Tuning a minibinder against a PqqD family protein

The target is a PqqD family protein from Terrabacteria group bacterium ANGP1: MTPGNSLPASGRACAPPDEAGMRPARPSGTEEYPLGDDLLVYVPRSETAYALNRSAVAIWHLCDGTRTVEAITKDLEQCVGRSGSELLPDVIQGVTRLRELGLLEIR

The starting design is a 75-residue minibinder: QKKSWEEALRRFMEVRRRAMEMAREIIDMIQRRKQQRSGEGEDSFYDFYIMEFRMSREEWRMMIRFLAEYAKRNQ

Folding the sequences together gives this model.
């Protein structure tokens, strides 16, 4: 029995079964400037700069196109000393936000 | 008239001014957040913060120079 949800997804987010399996990647050509625990990022194609706090930087740096969101979540859980995938919804939300802003791409 | 040189200079000064303003806004934002992040709280996504600014690459590069000078004076 497949969950077969054939709702026409809005197209903004990946299909729900694939969100944890996405492999988000930073766009090519970004420029970074560290400023304390924060990071400034410039995306030339959109002529937009971003200021990311420590939590956003942690996710964004792990998004190298080779890790699923599930793997990223596991790495973050180890960093904060918690296991059990309780961060997964938060990481999905953060990746989705970064993607909407143009700071991440999904292949 | 032959104001192309003056127009280029005016544009450069405008880029410089805007870059300084953006640098100041970023510094203020970061200082405010550092005061609120005492370290004992959580780094949850409820503290997840992104601020975006439209700027040309020229403005970005000049803004970074201002931020680097600020960091040197305040270290």
């Amino acid at each position: 029995m497949t969950p077969g949800n054939s709702l026409p997804a809005s197209g903004r987010a990946c299909a729900p079964p694939d969100e944890a399996g996405m492999r988000p990647a930073r766009p090519s050509g970004t420029e970074e400037y560290p400023l304390g625990d924060d990071l400034l990022v410039y995306v030339p194609r959109s002529e937009t700069a971003y200021a990311l706090n420590r939590s956003a930087v942690a996710i964004w740096h792990l998004c190298d196109g080779t890790r699923t969101v599930e793997a990223i979540t596991k790495d973050l859980e180890q960093c904060v000393g918690r296991s059990g995938s309780e961060l997964l919804p938060d990481v999905i939300q953060g990746v989705t936000r970064l993607r909407e802003l143009g700071l991440l791409e999904i292949r | 008239q032959k104001k192309s040189w003056e127009e280029a200079l005016r544009r450069f000064m405008e880029v410089r001014r805007r870059a300084m303003e953006m640098a100041r806004e970023i510094i203020d934002m970061i200082q405010r957040r550092k005061q609120q992040r005492s370290g004992e709280g959580e780094d949850s996504f409820y503290d997840f913060y992104i601020m975006e600014f439209r700027m040309s690459r020229e403005e970005w590069r000049m803004m970074i120079r201002f931020l680097a000078e600020y960091a040197k004076r305040n270290q």

The site centers on an exposed target strand, where A49, A51 and N53 form backbone hydrogen bonds with a binder strand. On one side, binder F48 and I50 reach toward the target's helices around L98. On the other, the binder's helices cover a sheet bearing target Y33, L35, L40 and Y42.

All structures and outcomes here are computed rather than measured. Each mutant is compared with the reference, the best design so far, beginning with the starting sequence. Replacements always refer to the binder.

Here's what R33N and S56V do to this binder: they leave predicted affinity about unchanged. The shorter asparagine loses arginine's packing against target N53, and binder Y49 drops a hydrogen bond to that residue. Valine at 56 only grazes target Y42 and E47, as serine does. Neither replacement is kept.

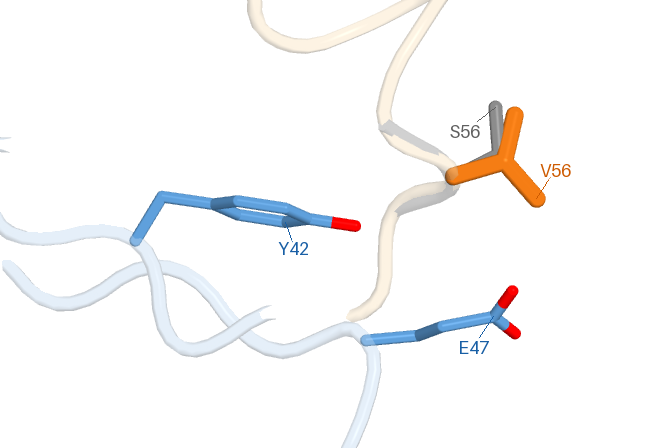
S56V beside target Y42 and E47, with the old side chain gray, the new one orange and target residues blue. Only one of the repeated predictions is pictured each time, with dashes for its possible hydrogen bonds; only those that persist from model to model count as bonds in the text.

Given R37N and E52I, the model expects essentially unaltered binding. Position 37 has no lasting contact with the target in either form. Isoleucine at 52 still rests on target Y50 and also reaches L101, but the added hydrophobic contact brings no clear benefit, and the reference stays.

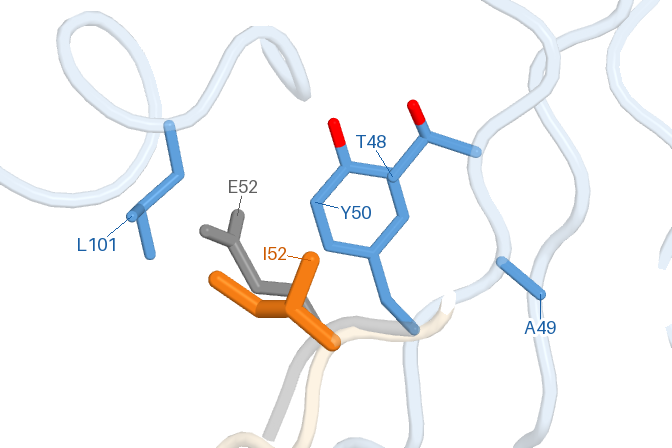
E52I with target T48, A49, Y50 and L101.

Next come Y49N and M51F, and predicted affinity is roughly maintained. Both positions keep their backbone hydrogen bonds, 49 with target N53 and 51 with target A51. Strand pairing runs through the main chain, which may explain why these side chains are tolerated. The pair is set aside.

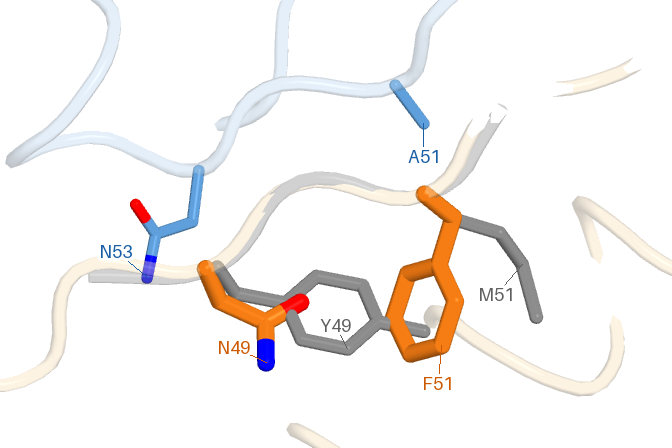
Y49N and M51F with target A51 and N53.

Predicted affinity following Y46F and I50V turns out higher. Tyrosine at 46 only brushes target D90, whereas phenylalanine settles against both I59 and D90. The smaller valine keeps isoleucine's contacts with target Y50, L52, L98 and L101. Shedding a hydroxyl and a little bulk may improve the fit to this largely hydrophobic surface, though the effects cannot be separated. Both replacements enter the reference.

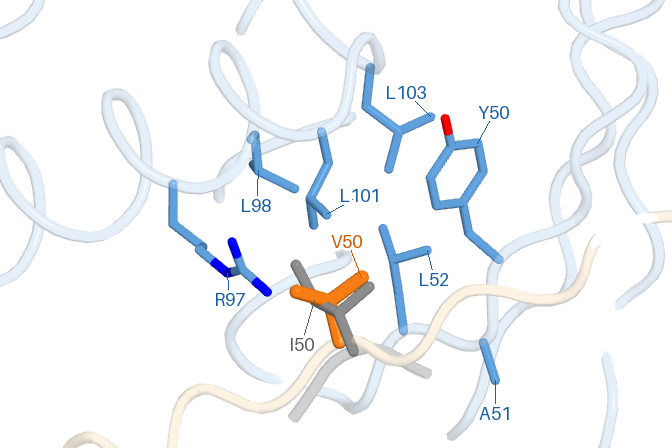
I50V among target Y50, L52, R97, L98, L101 and L103.

Together, R33N and E52P keep computed affinity about where it is. Position 33 gives up a faint contact with target N53. Proline at 52 holds on to target Y50 but loses L101, while the backbone of binder D47 gains a hydrogen bond to target S55. Proline often disrupts strands, yet seems to fit here. The reference is unchanged.

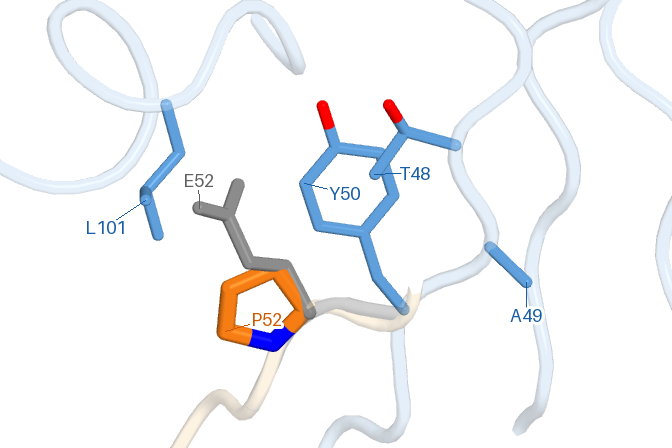
E52P with target T48, A49, Y50 and L101.

Given D47Y and E52P, the model expects much the same binding. Proline again retains target Y50 without L101. Tyrosine at 47 preserves the backbone hydrogen bond to target N53 and adds one to S55. That bond also appears with aspartate in the previous mutant, so it does not require tyrosine. Neither replacement carries forward.

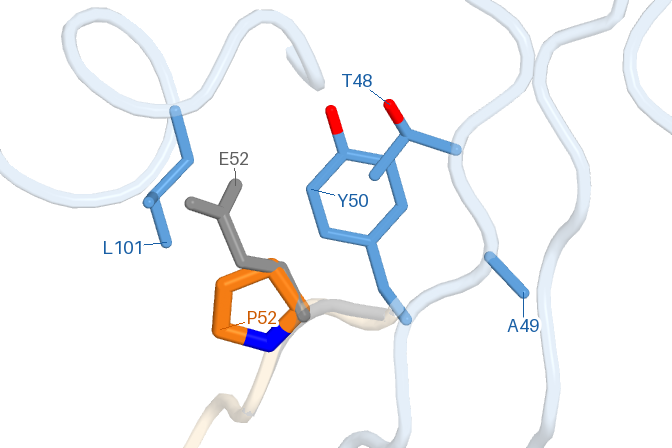
E52P beside target Y50 and L101, with T48 and A49 also drawn.

With I30H and W60V, predicted affinity is sharply worsened. Tryptophan hydrogen-bonds to target E31 and spreads across Y33, L40, V41, Y42 and A49, while valine reaches only Y42. Histidine at 30 loses isoleucine's contact with target L35 and scarcely meets D38, and the salt bridge from binder R61 to target E31 disappears. Losing the broad indole ring is a plausible cause, although I30H may share the blame. Both are discarded.

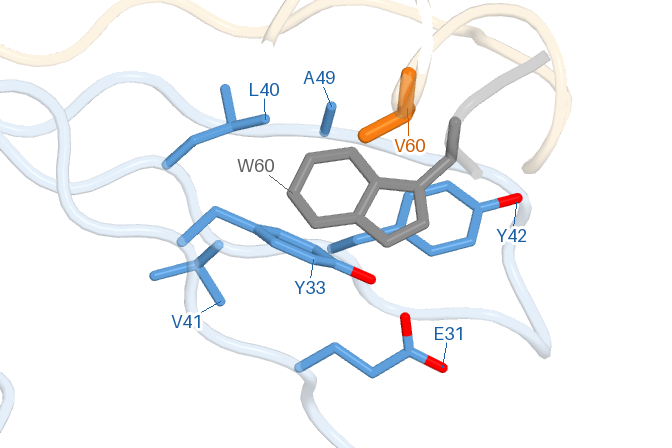
W60V with target E31, Y33, L40, V41, Y42 and A49.

Modelled affinity following I26V and L67R turns out far lower. Isoleucine at 26 sits against target L40, but valine only skims L35 and L40. Arginine at 67 still meets target Y33, as leucine does, and binder W60 loses target V41. Looser packing, a charge beside a hydrophobic patch, or both could be responsible. The reference stands.

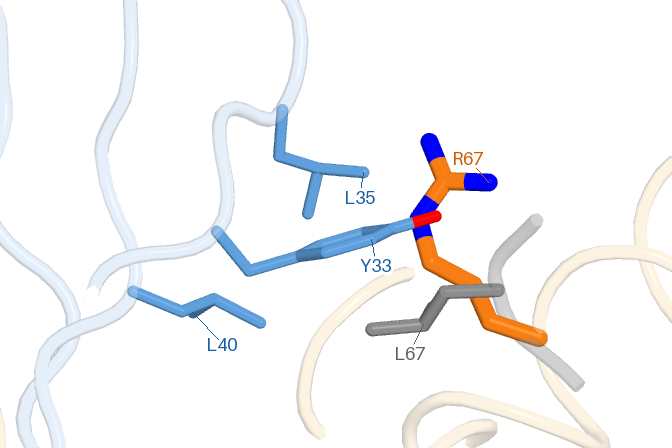
L67R with target Y33, L35 and L40.

Here's what Y49D and R54P do: they leave predicted affinity about level. Aspartate preserves tyrosine's backbone bonds and packing with target N53, again suggesting that the ring is dispensable. Position 54 only lightly touches target E47 and T48 before and after. Binder R33 gains contacts with target A51 and N53, but the mutant is not adopted.

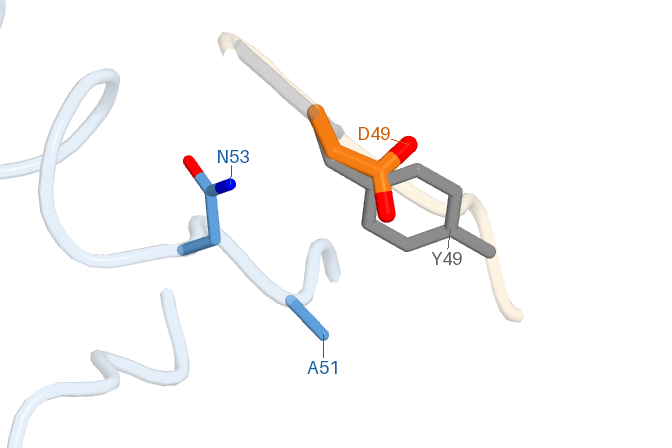
Y49D with target A51 and N53.

Given M55E and S56A, the model expects improved binding. Glutamate keeps the backbone pairing with target E47 but gives up methionine's contacts with Y42 and A49. Alanine at 56 forms its own backbone hydrogen bond with target E47, which serine only grazes. Elsewhere, binder F53 gains packing against target A49, I26 moves from target L40 to A51, and R57 trades its salt bridge to target E31 for contact with E47. The loop may be settling in a way that extends the strand pairing. Both replacements join the reference.

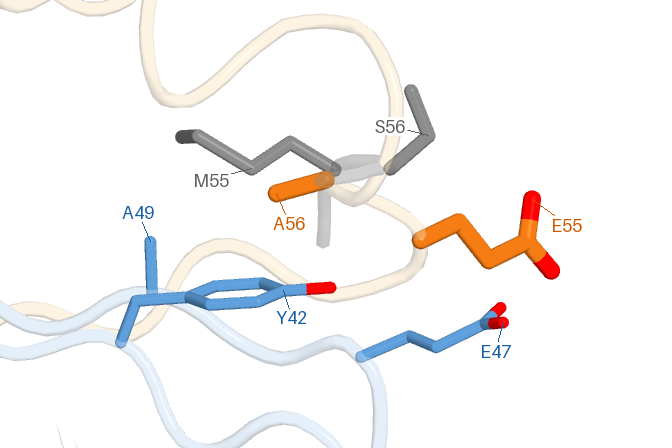
M55E and S56A with target Y42, E47 and A49.

Next are Y49D and M51S, and predicted affinity is greatly worsened. Aspartate keeps the contacts with target N53. Serine keeps the backbone pairing with target A51 but loses methionine's packing there, and binder A56 loses its bond to target E47. Since Y49D is tolerated in an earlier mutant, suspicion falls on the small, polar serine. Neither is kept.

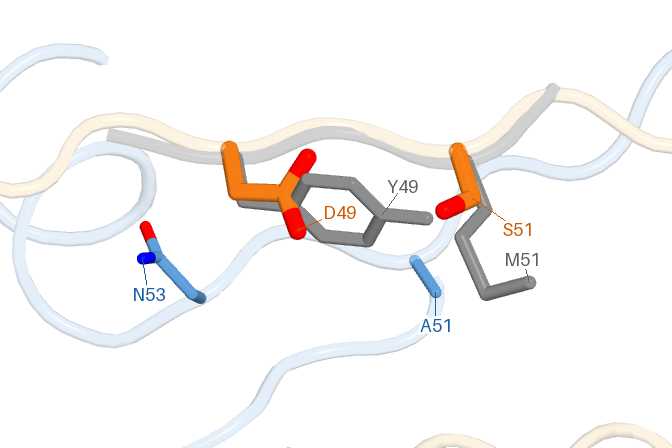
Y49D and M51S with target A51 and N53.

Computed affinity following M51S and A56V turns out much lower. Serine again loses the packing against target A51. Valine at 56 keeps the bond to target E47 and adds contacts with Y42, while binder R37 comes close to the like charge of target R54. With phenylalanine tolerated earlier and both serine mutants faring badly, position 51 appears to favor hydrophobic bulk, though M51S is not tested alone. The reference holds.

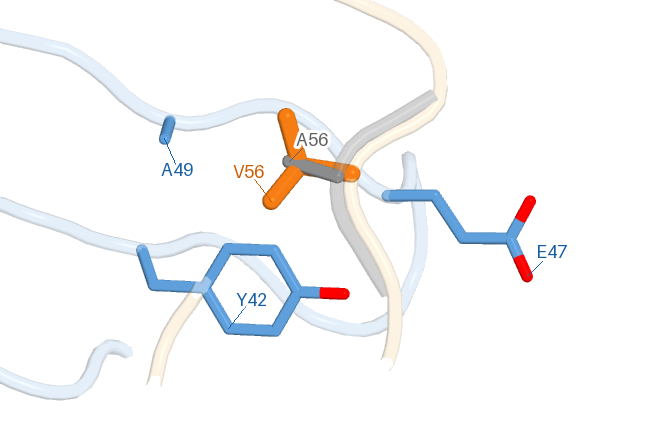
A56V with target Y42, E47 and A49.

Together, D47Y and E55M lower predicted affinity. Tyrosine again adds a backbone hydrogen bond to target S55. The restored methionine regains target Y42 and A49, but binder F53 loses its packing against target A49, and I26 against target A51. D47Y looks harmless in its earlier pairing, so glutamate may suit position 55 better despite touching less of the target. Both replacements are dropped.

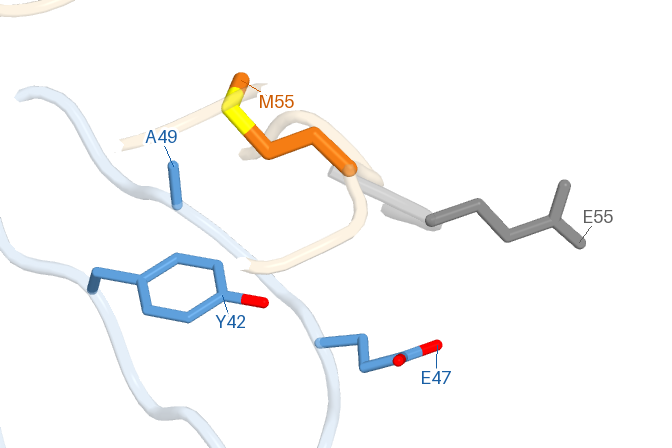
E55M with target Y42, E47 and A49.

Given Y49D and E55M, the model expects diminished binding. Position 49 keeps its contacts with target N53, and methionine again recovers target Y42 and A49. However, binder A56 and R57 lose their hold on target E47. The replacement shared with the previous mutant is E55M, which strengthens the case for glutamate without isolating it. The reference keeps E55 and Y49.

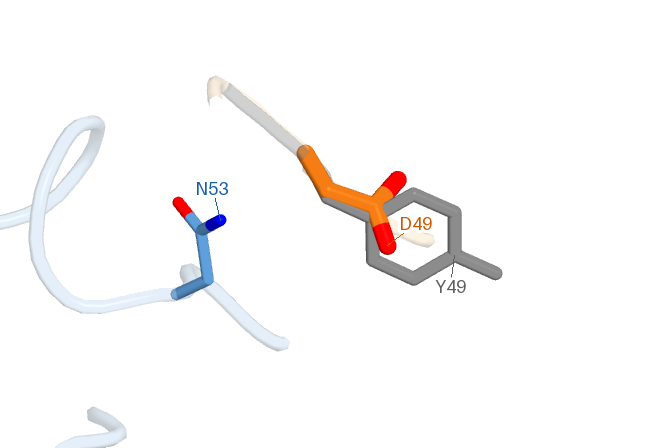
Y49D beside target N53.

With D43Q and D47P, predicted affinity is severely worsened. Position 43 makes no persistent target contact either way, and proline retains the backbone hydrogen bond to target N53, so the local contacts do not explain the drop. Proline might restrict the loop leading into the strand, and farther along, binder A56 and R57 lose contacts with target E47. The mutant is set aside.

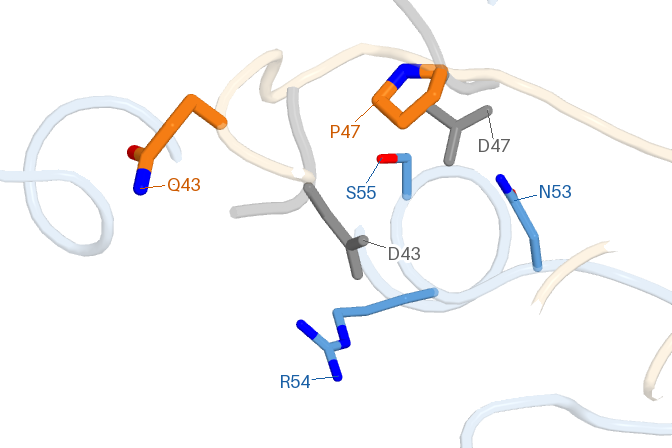
D47P and D43Q with target N53, R54 and S55.

Predicted affinity following D43E and F48I turns out far lower. Position 43 still has no stable contact. Phenylalanine at 48 nestles among target A56, I59, G94, R97 and L98, whereas isoleucine meets Y50, L98 and L101. The binder shifts on the target, and its Y49 loses backbone pairing with target N53. A branched side chain probably cannot fill this pocket as the flat ring does, though D43E may contribute. Neither is retained.

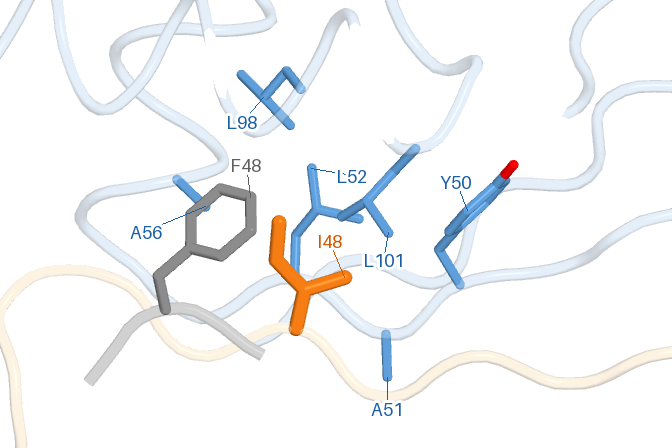
F48I, with the old binder laid onto the new pose, among target Y50, A51, L52, A56, L98 and L101.

The best design carries Y46F, I50V, M55E and S56A. Its interface is confidently modelled, and it is predicted to bind far better than the starting design.

Its sequence is: QKKSWEEALRRFMEVRRRAMEMAREIIDMIQRRKQQRSGEGEDSFFDFYVMEFREAREEWRMMIRFLAEYAKRNQ

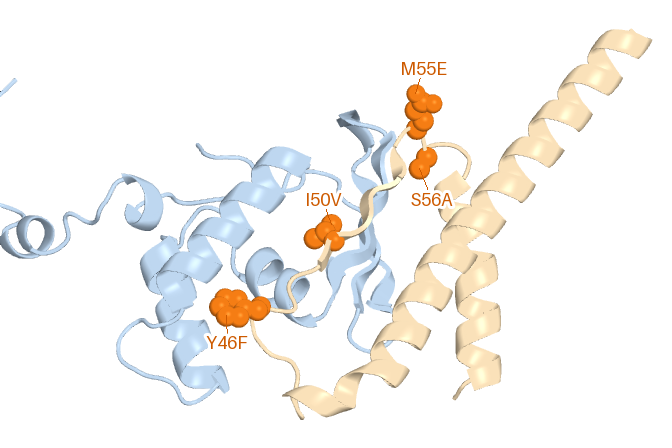
The final complex, with the target pale blue, the binder pale orange and side chains that differ from the start as orange spheres.

The predictions favor a binder that pairs its backbone with the target from E47 to N53, using binder positions 49, 51, 53, 55 and 56. Position 49 accepts tyrosine, asparagine or aspartate, and 52 accepts glutamate, isoleucine or proline. Position 51 seems to need a large hydrophobic side chain such as methionine or phenylalanine, and the following loop does best with E55 and A56 together.

Hydrophobic packing flanks that strand. Against the target's helices, the favored binder has an aromatic ring at 48, supported by the pairing of F46 and V50. Against the sheet, it has tryptophan at 60 and aliphatic side chains at 26, 30, 64 and 67, with R61 forming a salt bridge to target E31.

Because the replacements come in pairs, the cautions are inferences: avoid shrinking binder positions 26, 48, 51 or 60, putting polar or charged residues at 30 or 67, and placing proline at 47. Extra contacts at the rim do not reliably help, and the predictions favor keeping the strand pairing and both hydrophobic flanks intact.